# Designing a minibinder against a glyoxalase-family protein

The target is a bacterial glyoxalase/fosfomycin resistance/dioxygenase domain-containing protein.

Target sequence: MELGQFSVSLTVKDIAKSKAFYETLGFNAHPECGSIADKWLILQKDTTVIGLFEGMFESNILTFNPTDVRAIEKHLQDNGIAIDSPTKGDAGPTHCVLKDPDGNSIMFDQF

Starting binder sequence: GEEEEKEEEEKMIEFIASQIIIPFIQALAKGKLEEKGVTPEKLAEVFKQKVEENGFSHLKEVVKDFRERLKRVFKFLENQ

The predicted pose of the binder on its target:
């Protein structure tokens, strides 16, 4: 079962401070994607991309971009795992969201 | 009231945008190494669908702004 490309969206308390921290590791903020004033940023180092979000959600979000989110959703449901926000429709782009056992958000987002 | 609802709508629109832009950036970074890319037009269609599903106001302007943002992101990464 393919989960797709992975990214993380981190909830942060002080986005300017977080930006400066990740910059020391060699990350750079994308100039066309959010800002400190907008309270969100996309940071990149090589092929690693991290989203930083202040005040938009309470739990970190682990995002996967699968080719077949409905198959993943069915598999999770068949194993007794609750889906917080289910897929919509029978075909085409959609997503689902659930919580892991520790309260982190997991999003499967098919384009 | 209405001010808080518009602010929450804008936050959700920006989150949706971020969740499309992040994998777009990842695909372009990988595609530059493998000479593959994803078109801004396809991703704008995905964005439009997501905002339509949420019933947001001023959809036409929001989608137009997103298309232009994708073009600027693509141009920036192309020049790296």
């Amino acid at each position: 079962m393919e989960l797709g490309q992975f990214s993380v969206s981190l909830t942060v308390k002080d986005i300017a401070k977080s930006k400066a921290f990740y910059e020391t590791l060699g990350f750079n903020a994308h100039p066309e994607c959010g800002s400190i004033a907008d309270k969100w940023l996309i940071l990149q180092k090589d092929t690693t991309v991290i989203g930083l979000f202040e005040g938009m959600f309470e739990s970190n979000i682990l995002t996967f971009n699968p080719t077949d989110v409905r198959a993943i959703e069915k598999h999770l449901q068949d194993n007794g795992i609750a889906i917080d926000s289910p897929t919509k429709g029978d075909a085409g782009p959609t997503h689902c969201v659930l919580k892991d056992p520790d309260g982190n958000s997991i999003m499967f987002d098919q384009f | 009231g209405e001010e808080e609802e518009k602010e929450e709508e804008e936050k959700m629109i920006e989150f949706i945008a971020s969740q499309i832009i992040i994998p777009f950036i990842q695909a372009l970074a990988k595609g530059k190494l493998e000479e593959k890319g994803v078109t801004p037009e396809k991703l704008a269609e995905v964005f439009k669908q997501k905002v339509e599903e949420n019933g947001f106001s001023h959809l036409k302007e929001v989608v137009k702004d997103f298309r232009e943002r994708l073009k600027r992101v693509f141009k920036f990464l192309e020049n790296q």

All structures and effects on binding described here come from computation, and none has been measured by experiment.

## Helix 1 and its flanking helices

Design 1 makes the binder swaps I22→Y + V46→F + F76→M. Originally, I22 rests on target I42 and V49, V46 on target F111, and F76 on target H30 and P31. Predicted affinity decreases sharply, and no reliable bound arrangement emerges. The two larger aromatic side chains may crowd the interface. The starting design is kept.

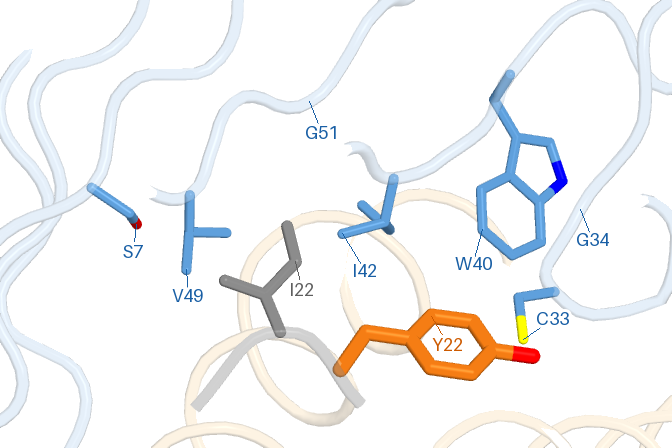
Binder I22→Y near target W40, I42 and V49, with the old side chain gray, the new one orange and target residues blue. Dashes in these pictures mark polar contacts in a single prediction; the discussion ignores those that don't recur across predictions.

Design 2 tries K30→Q + N54→E + F76→Y. Of the old residues, only F76 consistently touches the target, at H30 and P31. This design is predicted to bind more tightly. Y76 lies against target P31, Q30 grazes target Q5 and T47, and E54 has no lasting contact, which does little to explain the gain. All three swaps are carried forward.

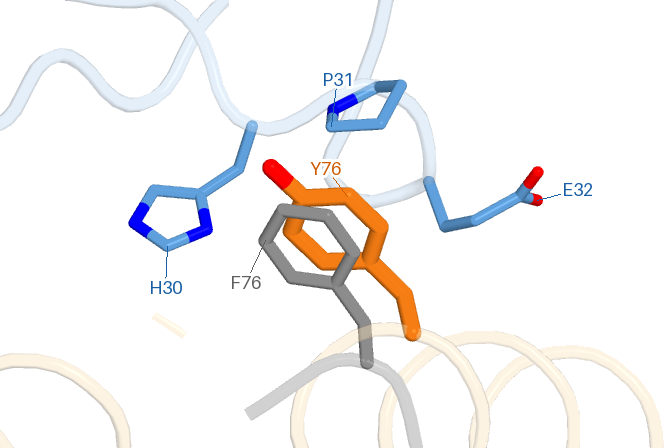
Binder F76→Y beside target H30, P31 and E32.

Design 3 introduces I22→Q + K50→D. In the best design so far, I22 meets target I42 and F53, while K50 forms a salt bridge with target D109. The swaps are predicted to impair binding severely, and the binder cannot be placed with confidence. A polar amide probably suits the hydrophobic patch poorly, and D50 could repel target D109.

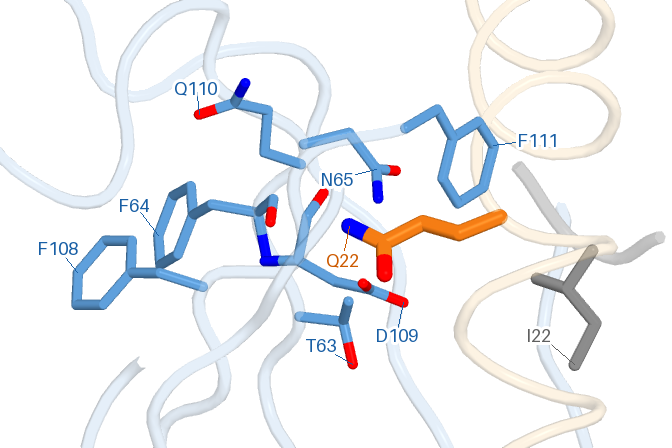
Binder I22→Q, laid onto the earlier pose, with target T63, N65, D109 and F111.

Design 4 applies Q30→K + Y76→F, restoring two starting residues. Q30 brushes target Q5 and T47, and Y76 sits on target P31. By the model, the result is far less likely to bind, with no dependable pose. Since E54 is still present, it appears insufficient for the earlier gain, which points to binder Q30, Y76 or both.

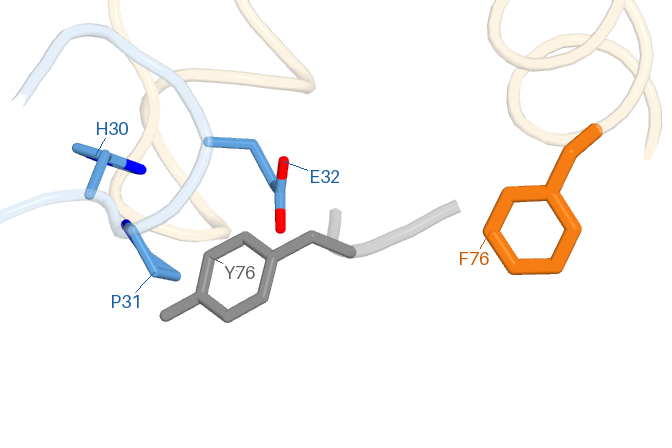
Binder Y76→F, laid onto the earlier pose, with target H30, P31 and E32.

Design 5 combines S18→I + V46→Y + R69→F. S18 nestles against target W40 and F53, V46 contacts target F111, and R69 skims target E32 and W40. Predicted affinity decreases greatly. There is no trustworthy pose to inspect, but the added bulk at binder positions 18 and 46 may not fit against the target's aromatic rings.

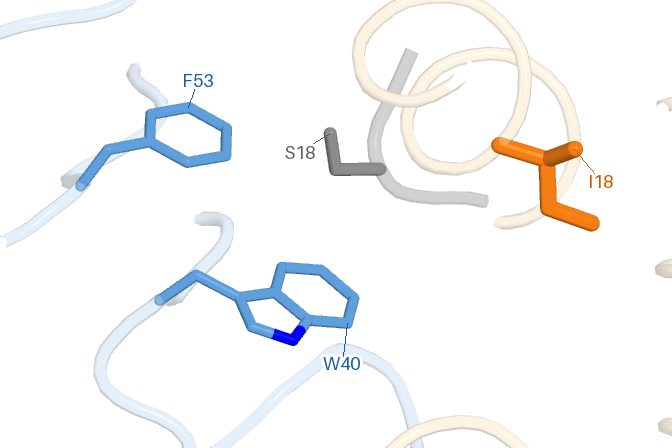
Binder S18→I with target W40 and F53.

## Helix 1 along the target's strands

Design 6 makes E14→P + Q26→Y + A27→S. E14 hydrogen-bonds to target W40 and lies near target D38. Q26 touches target Q5 and V49 and bonds to the backbone of target T47, while the backbone of A27 bonds to target Q5. The design is predicted to bind much more weakly. The binder shifts, and none of the new residues keeps a stable contact. Proline may distort helix 1, and tyrosine may not fit where glutamine does.

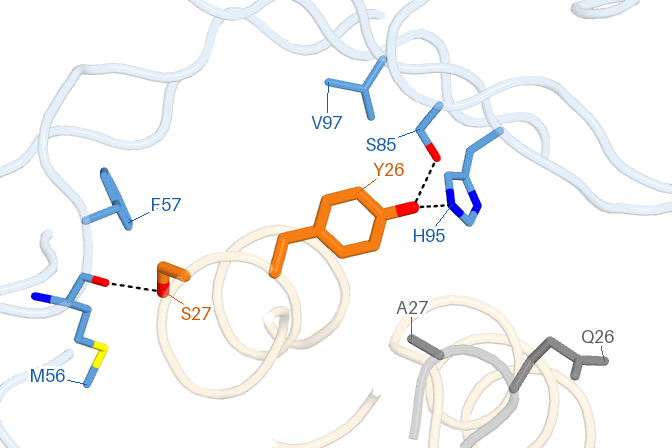
Binder Q26→Y + A27→S with target M56, F57 and H95, the old binder laid onto the new pose.

Design 7 makes E14→I + F24→Y + F74→K. E14 bonds to target W40 but holds its negative charge near that of target D38; neither phenylalanine has a persistent target contact. Predicted affinity increases. I14 settles against target W40 and M56, while Y24 and K74 stay out of the interface. Trading charge repulsion for hydrophobic contact is a plausible cause, although that swap is not tested alone. All three join the best design so far.

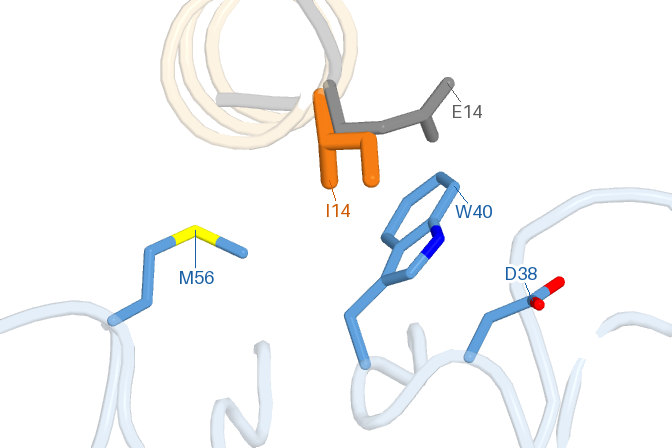
Binder E14→I among target D38, W40 and M56.

Design 8 tests I22→K + V73→N + Y76→P. I22 lies on target I42 and V49, V73 grazes target E32 and C33, and Y76 covers target H30 and P31. The model makes binding far less likely and finds no convincing pose. Burying a charge among hydrophobic side chains would be costly, and proline could disrupt helix 4.

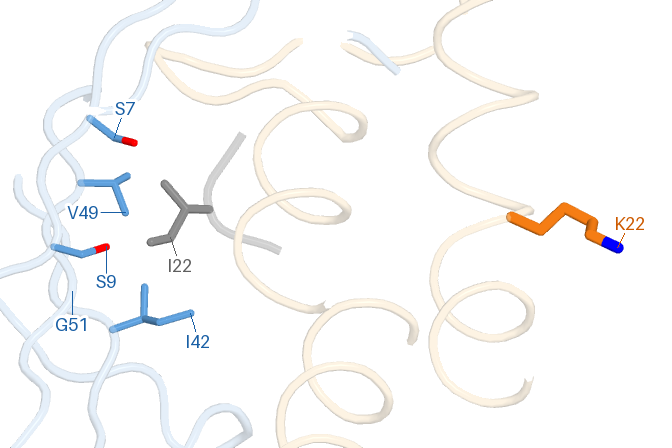
Binder I22→K, laid onto the earlier pose, with target I42, V49 and G51.

Design 9 brings K11→R + I25→T + R69→Y. K11 touches target M56 and bonds to the backbone of target G55. I25 spans target H30, Q44 and V49, and R69 bonds to the backbone of target E32. Predicted affinity decreases steeply. T25 retains only target V49, while R11 and Y69 make glancing contacts without those hydrogen bonds. Both the reduced packing and the missing bonds could contribute.

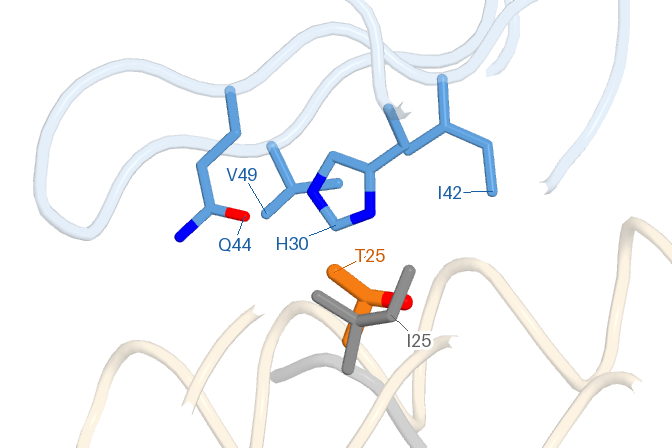
Binder I25→T with target H30, I42, Q44 and V49.

Design 10 uses S18→K + P23→K + Q30→K. S18 contacts target W40 and F53, P23 meets target N65 and F111, and Q30 now bonds to target Q5 and touches target T47. The combination is predicted to impair binding greatly. K18 reaches target W40, I42, G51 and the L52 backbone, and K23 keeps proline's partners, but K30 loses the hydrogen bond. That loss and the cost of burying K18 may outweigh the added contacts.

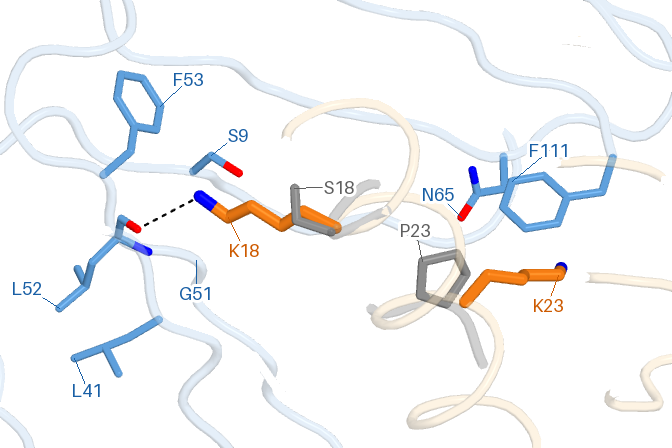
Binder S18→K + P23→K with target G51, L52, F53, N65 and F111.

## The target's surrounding loops

Design 11 tries K50→R + R69→S + R72→Y. K50 pairs with target D109 and bonds to target H95. R69 bonds to the backbone of target E32, with which R72 forms a salt bridge. Predicted affinity is about the same. R50 preserves its bridge, S69 loses contact, and Y72 leans on target E32. Charge pairing with that glutamate seems dispensable here, but the swaps are not retained.

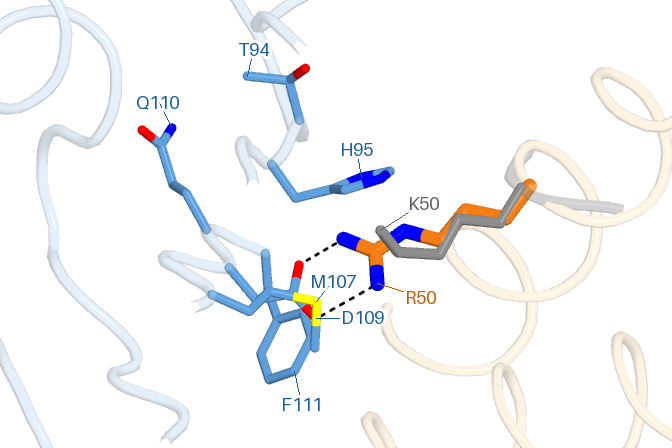
Binder K50→R near target H95, D109 and F111.

Design 12 pairs K11→Q + I21→V. K11 engages target G55 and M56, and I21 touches target C33 and I42. The model finds binding about as likely as before. Q11 keeps target M56 and V21 keeps target I42, suggesting that the lost contacts matter little or are offset elsewhere. Design 7 remains the best design so far.

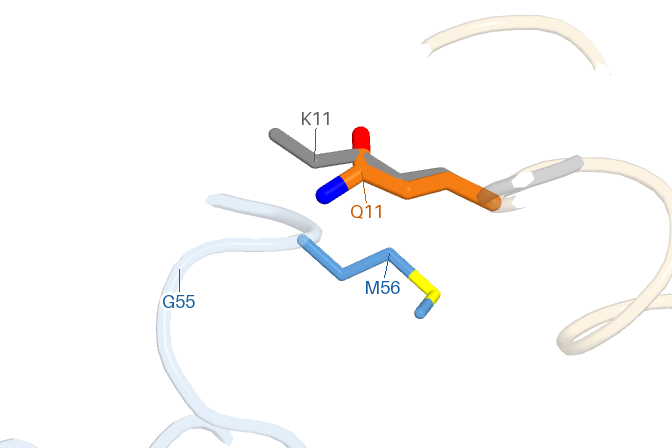
Binder K11→Q beside target G55 and M56.

Design 13 introduces P23→Y + K42→S + Q49→E. P23 rests on target N65 and F111, binder K42 brushes target P93 and F111, and binder Q49 bonds to the backbone of target P93. Predicted binding hardly changes. Y23 takes over proline's contacts, S42 disengages, and E49 touches target P93 without the bond. These positions appear permissive, though nothing is carried forward.

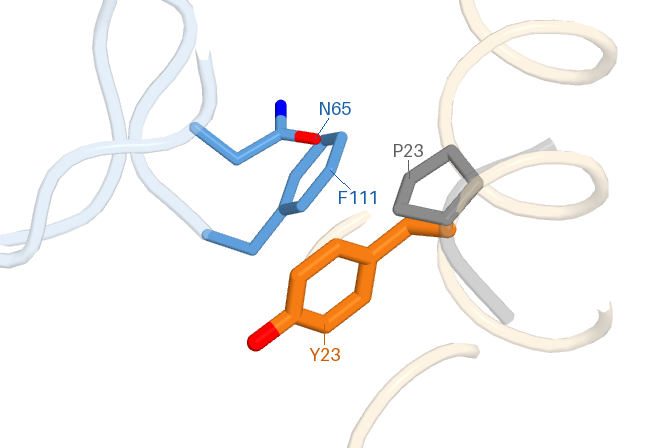
Binder P23→Y with target N65 and F111.

Design 14 combines P23→Y + A29→L, replacing residues that touch target N65 and F111, and target T47, respectively. It is predicted to bind about as tightly as design 7, which stays in place. Both new residues keep those contacts, and L29 adds target Q44. Binder I25 loses that same partner, so the packing may simply be redistributed.

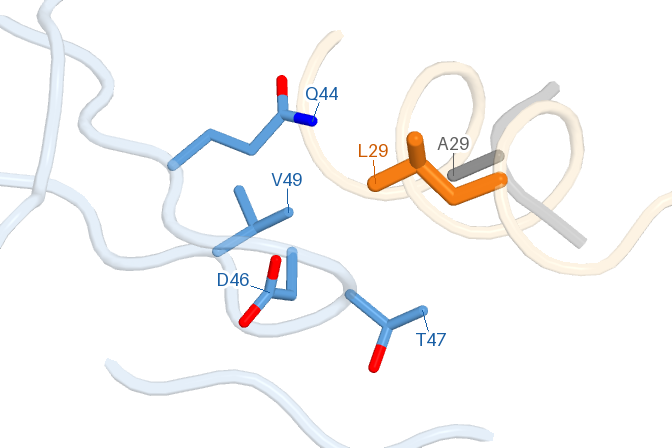
Binder A29→L near target Q44, D46, T47 and V49.

## Around target W40 and I42

Design 15 makes I21→L + L77→V. I21 contacts target C33 and I42, and L77 contacts target H30. The pair is predicted to improve binding. L21 keeps target I42, while V77 only skims target H30 and Q44. Elsewhere, binder F15 gains target M56 as binder K11 lets go of it, and binder I25 gains target I42. Helix 1 may sit better, though neither swap can be credited alone. This becomes the best design so far.

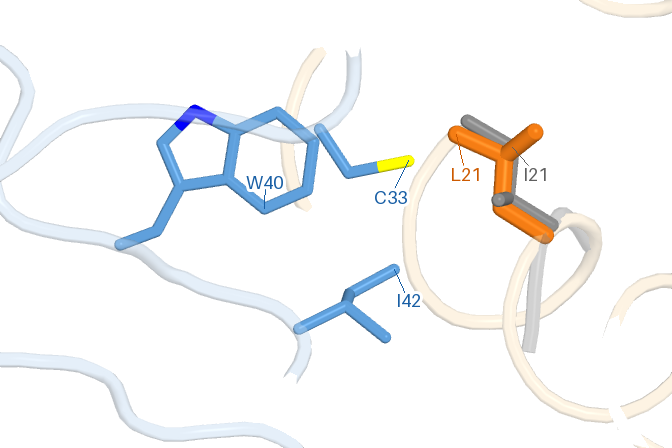
Binder I21→L among target C33, W40 and I42.

Design 16 tests I14→K + Q19→R + R72→P. I14 lies on target W40 and M56, Q19 hydrogen-bonds to target S9 and T63, and R72 pairs with target E32. Predicted affinity decreases. K14 gains a salt bridge with target D38, but R19 exchanges its hydrogen bonds for contact with target M107, and P72 touches target E32 without a bridge. The new charge pair apparently cannot offset these losses and any strain from proline in helix 4.

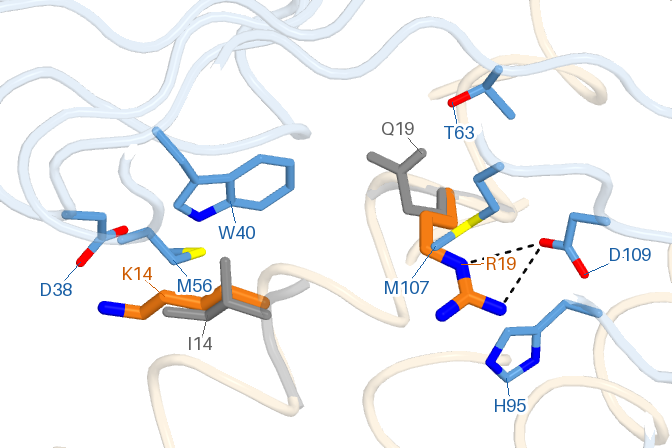
Binder I14→K + Q19→R with target D38, W40, T63 and M107.

Design 17 applies I14→V + P23→A + R69→L. I14 meets target W40 and M56, P23 meets target N65 and F111, and R69 touches and bonds to target E32. Predicted affinity is essentially unchanged, and the swaps are set aside. V14 keeps both partners, A23 keeps target F111, and L69 rests on target E32. A smaller hydrophobic side chain seems sufficient at binder position 14.

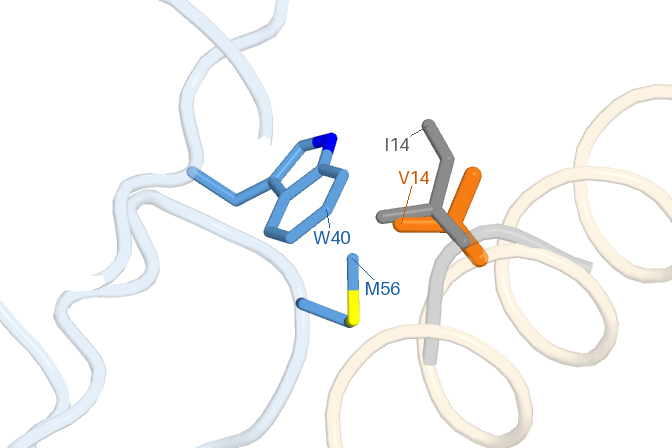
Binder I14→V beside target W40 and M56.

Design 18 pairs S18→A + P23→Y. S18 sits against target W40 and F53, and P23 against target N65 and F111. The design is predicted to bind about equally well and is not adopted. Both replacements keep these partners, suggesting that small size matters more than a hydroxyl group at binder position 18.

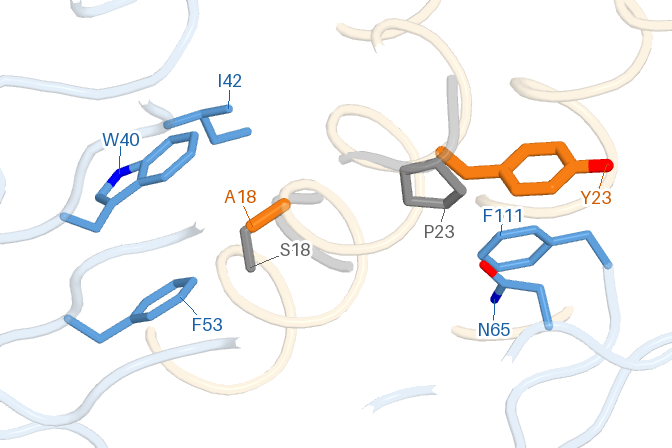
Binder S18→A + P23→Y with target W40, F53, N65 and F111.

Design 19 makes I25→S + K42→F. I25 fits among target H30, I42, Q44 and V49, while binder K42 lightly touches target P93 and F111. By the model, this design is less likely to bind. F42 lies against target F111, but S25 holds only target V49, and binder L21 and I22 lose their contacts with target I42 and V49, respectively. As in design 9, a smaller, polar residue at position 25 probably leaves the site underfilled.

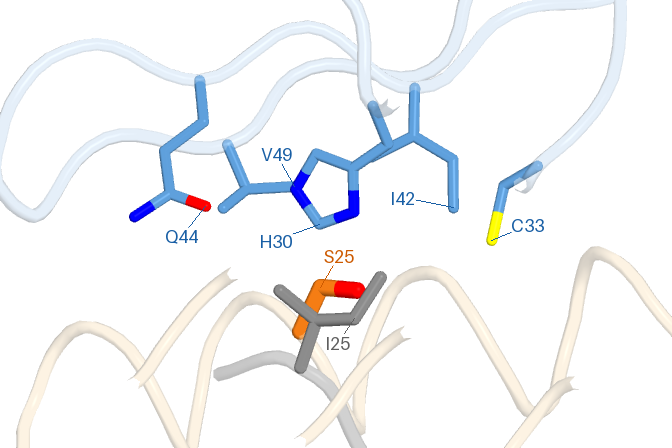
Binder I25→S with target H30, I42, Q44 and V49.

## The whole interface

The best design overall is design 15, which is predicted to bind far more tightly than the starting binder. It carries E14→I + I21→L + F24→Y + K30→Q + N54→E + F74→K + F76→Y + L77→V.

Final binder sequence: GEEEEKEEEEKMIIFIASQILIPYIQALAQGKLEEKGVTPEKLAEVFKQKVEEEGFSHLKEVVKDFRERLKRVKKYVENQ

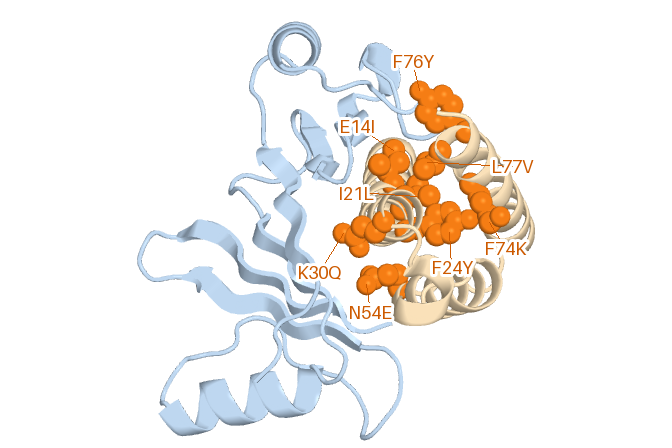
The final complex, with the target pale blue, the binder pale orange and side chains that differ from the start as orange spheres.

The predictions favor a hydrophobic face on helix 1. Binder I14 and F15 cover target W40, M56, F57 and I61, while binder L21, I22 and I25 gather around target I42 and V49. Between these groups, position 18 suits a small residue such as serine or alanine. Glutamines supply hydrogen bonds: binder Q19 to target S9 and T63, Q26 to the backbone of target F6, and Q30 to target Q5.

On the flanks, the favored designs place aliphatic residues such as binder V46 against target F111, a positive side chain at position 50 opposite target D109, and tyrosine at position 76 against target H30 and P31. Binder position 23 is more forgiving, accepting proline, alanine or tyrosine.

Because the swaps come in groups, rules for single positions remain inferences. Within that limit, the predictions favor binders that avoid charge at position 14, bulk at 18 and 46, polar or oversized residues at 22, small polar residues at 25, lysine at 30, an acid at 50, and new prolines within helices.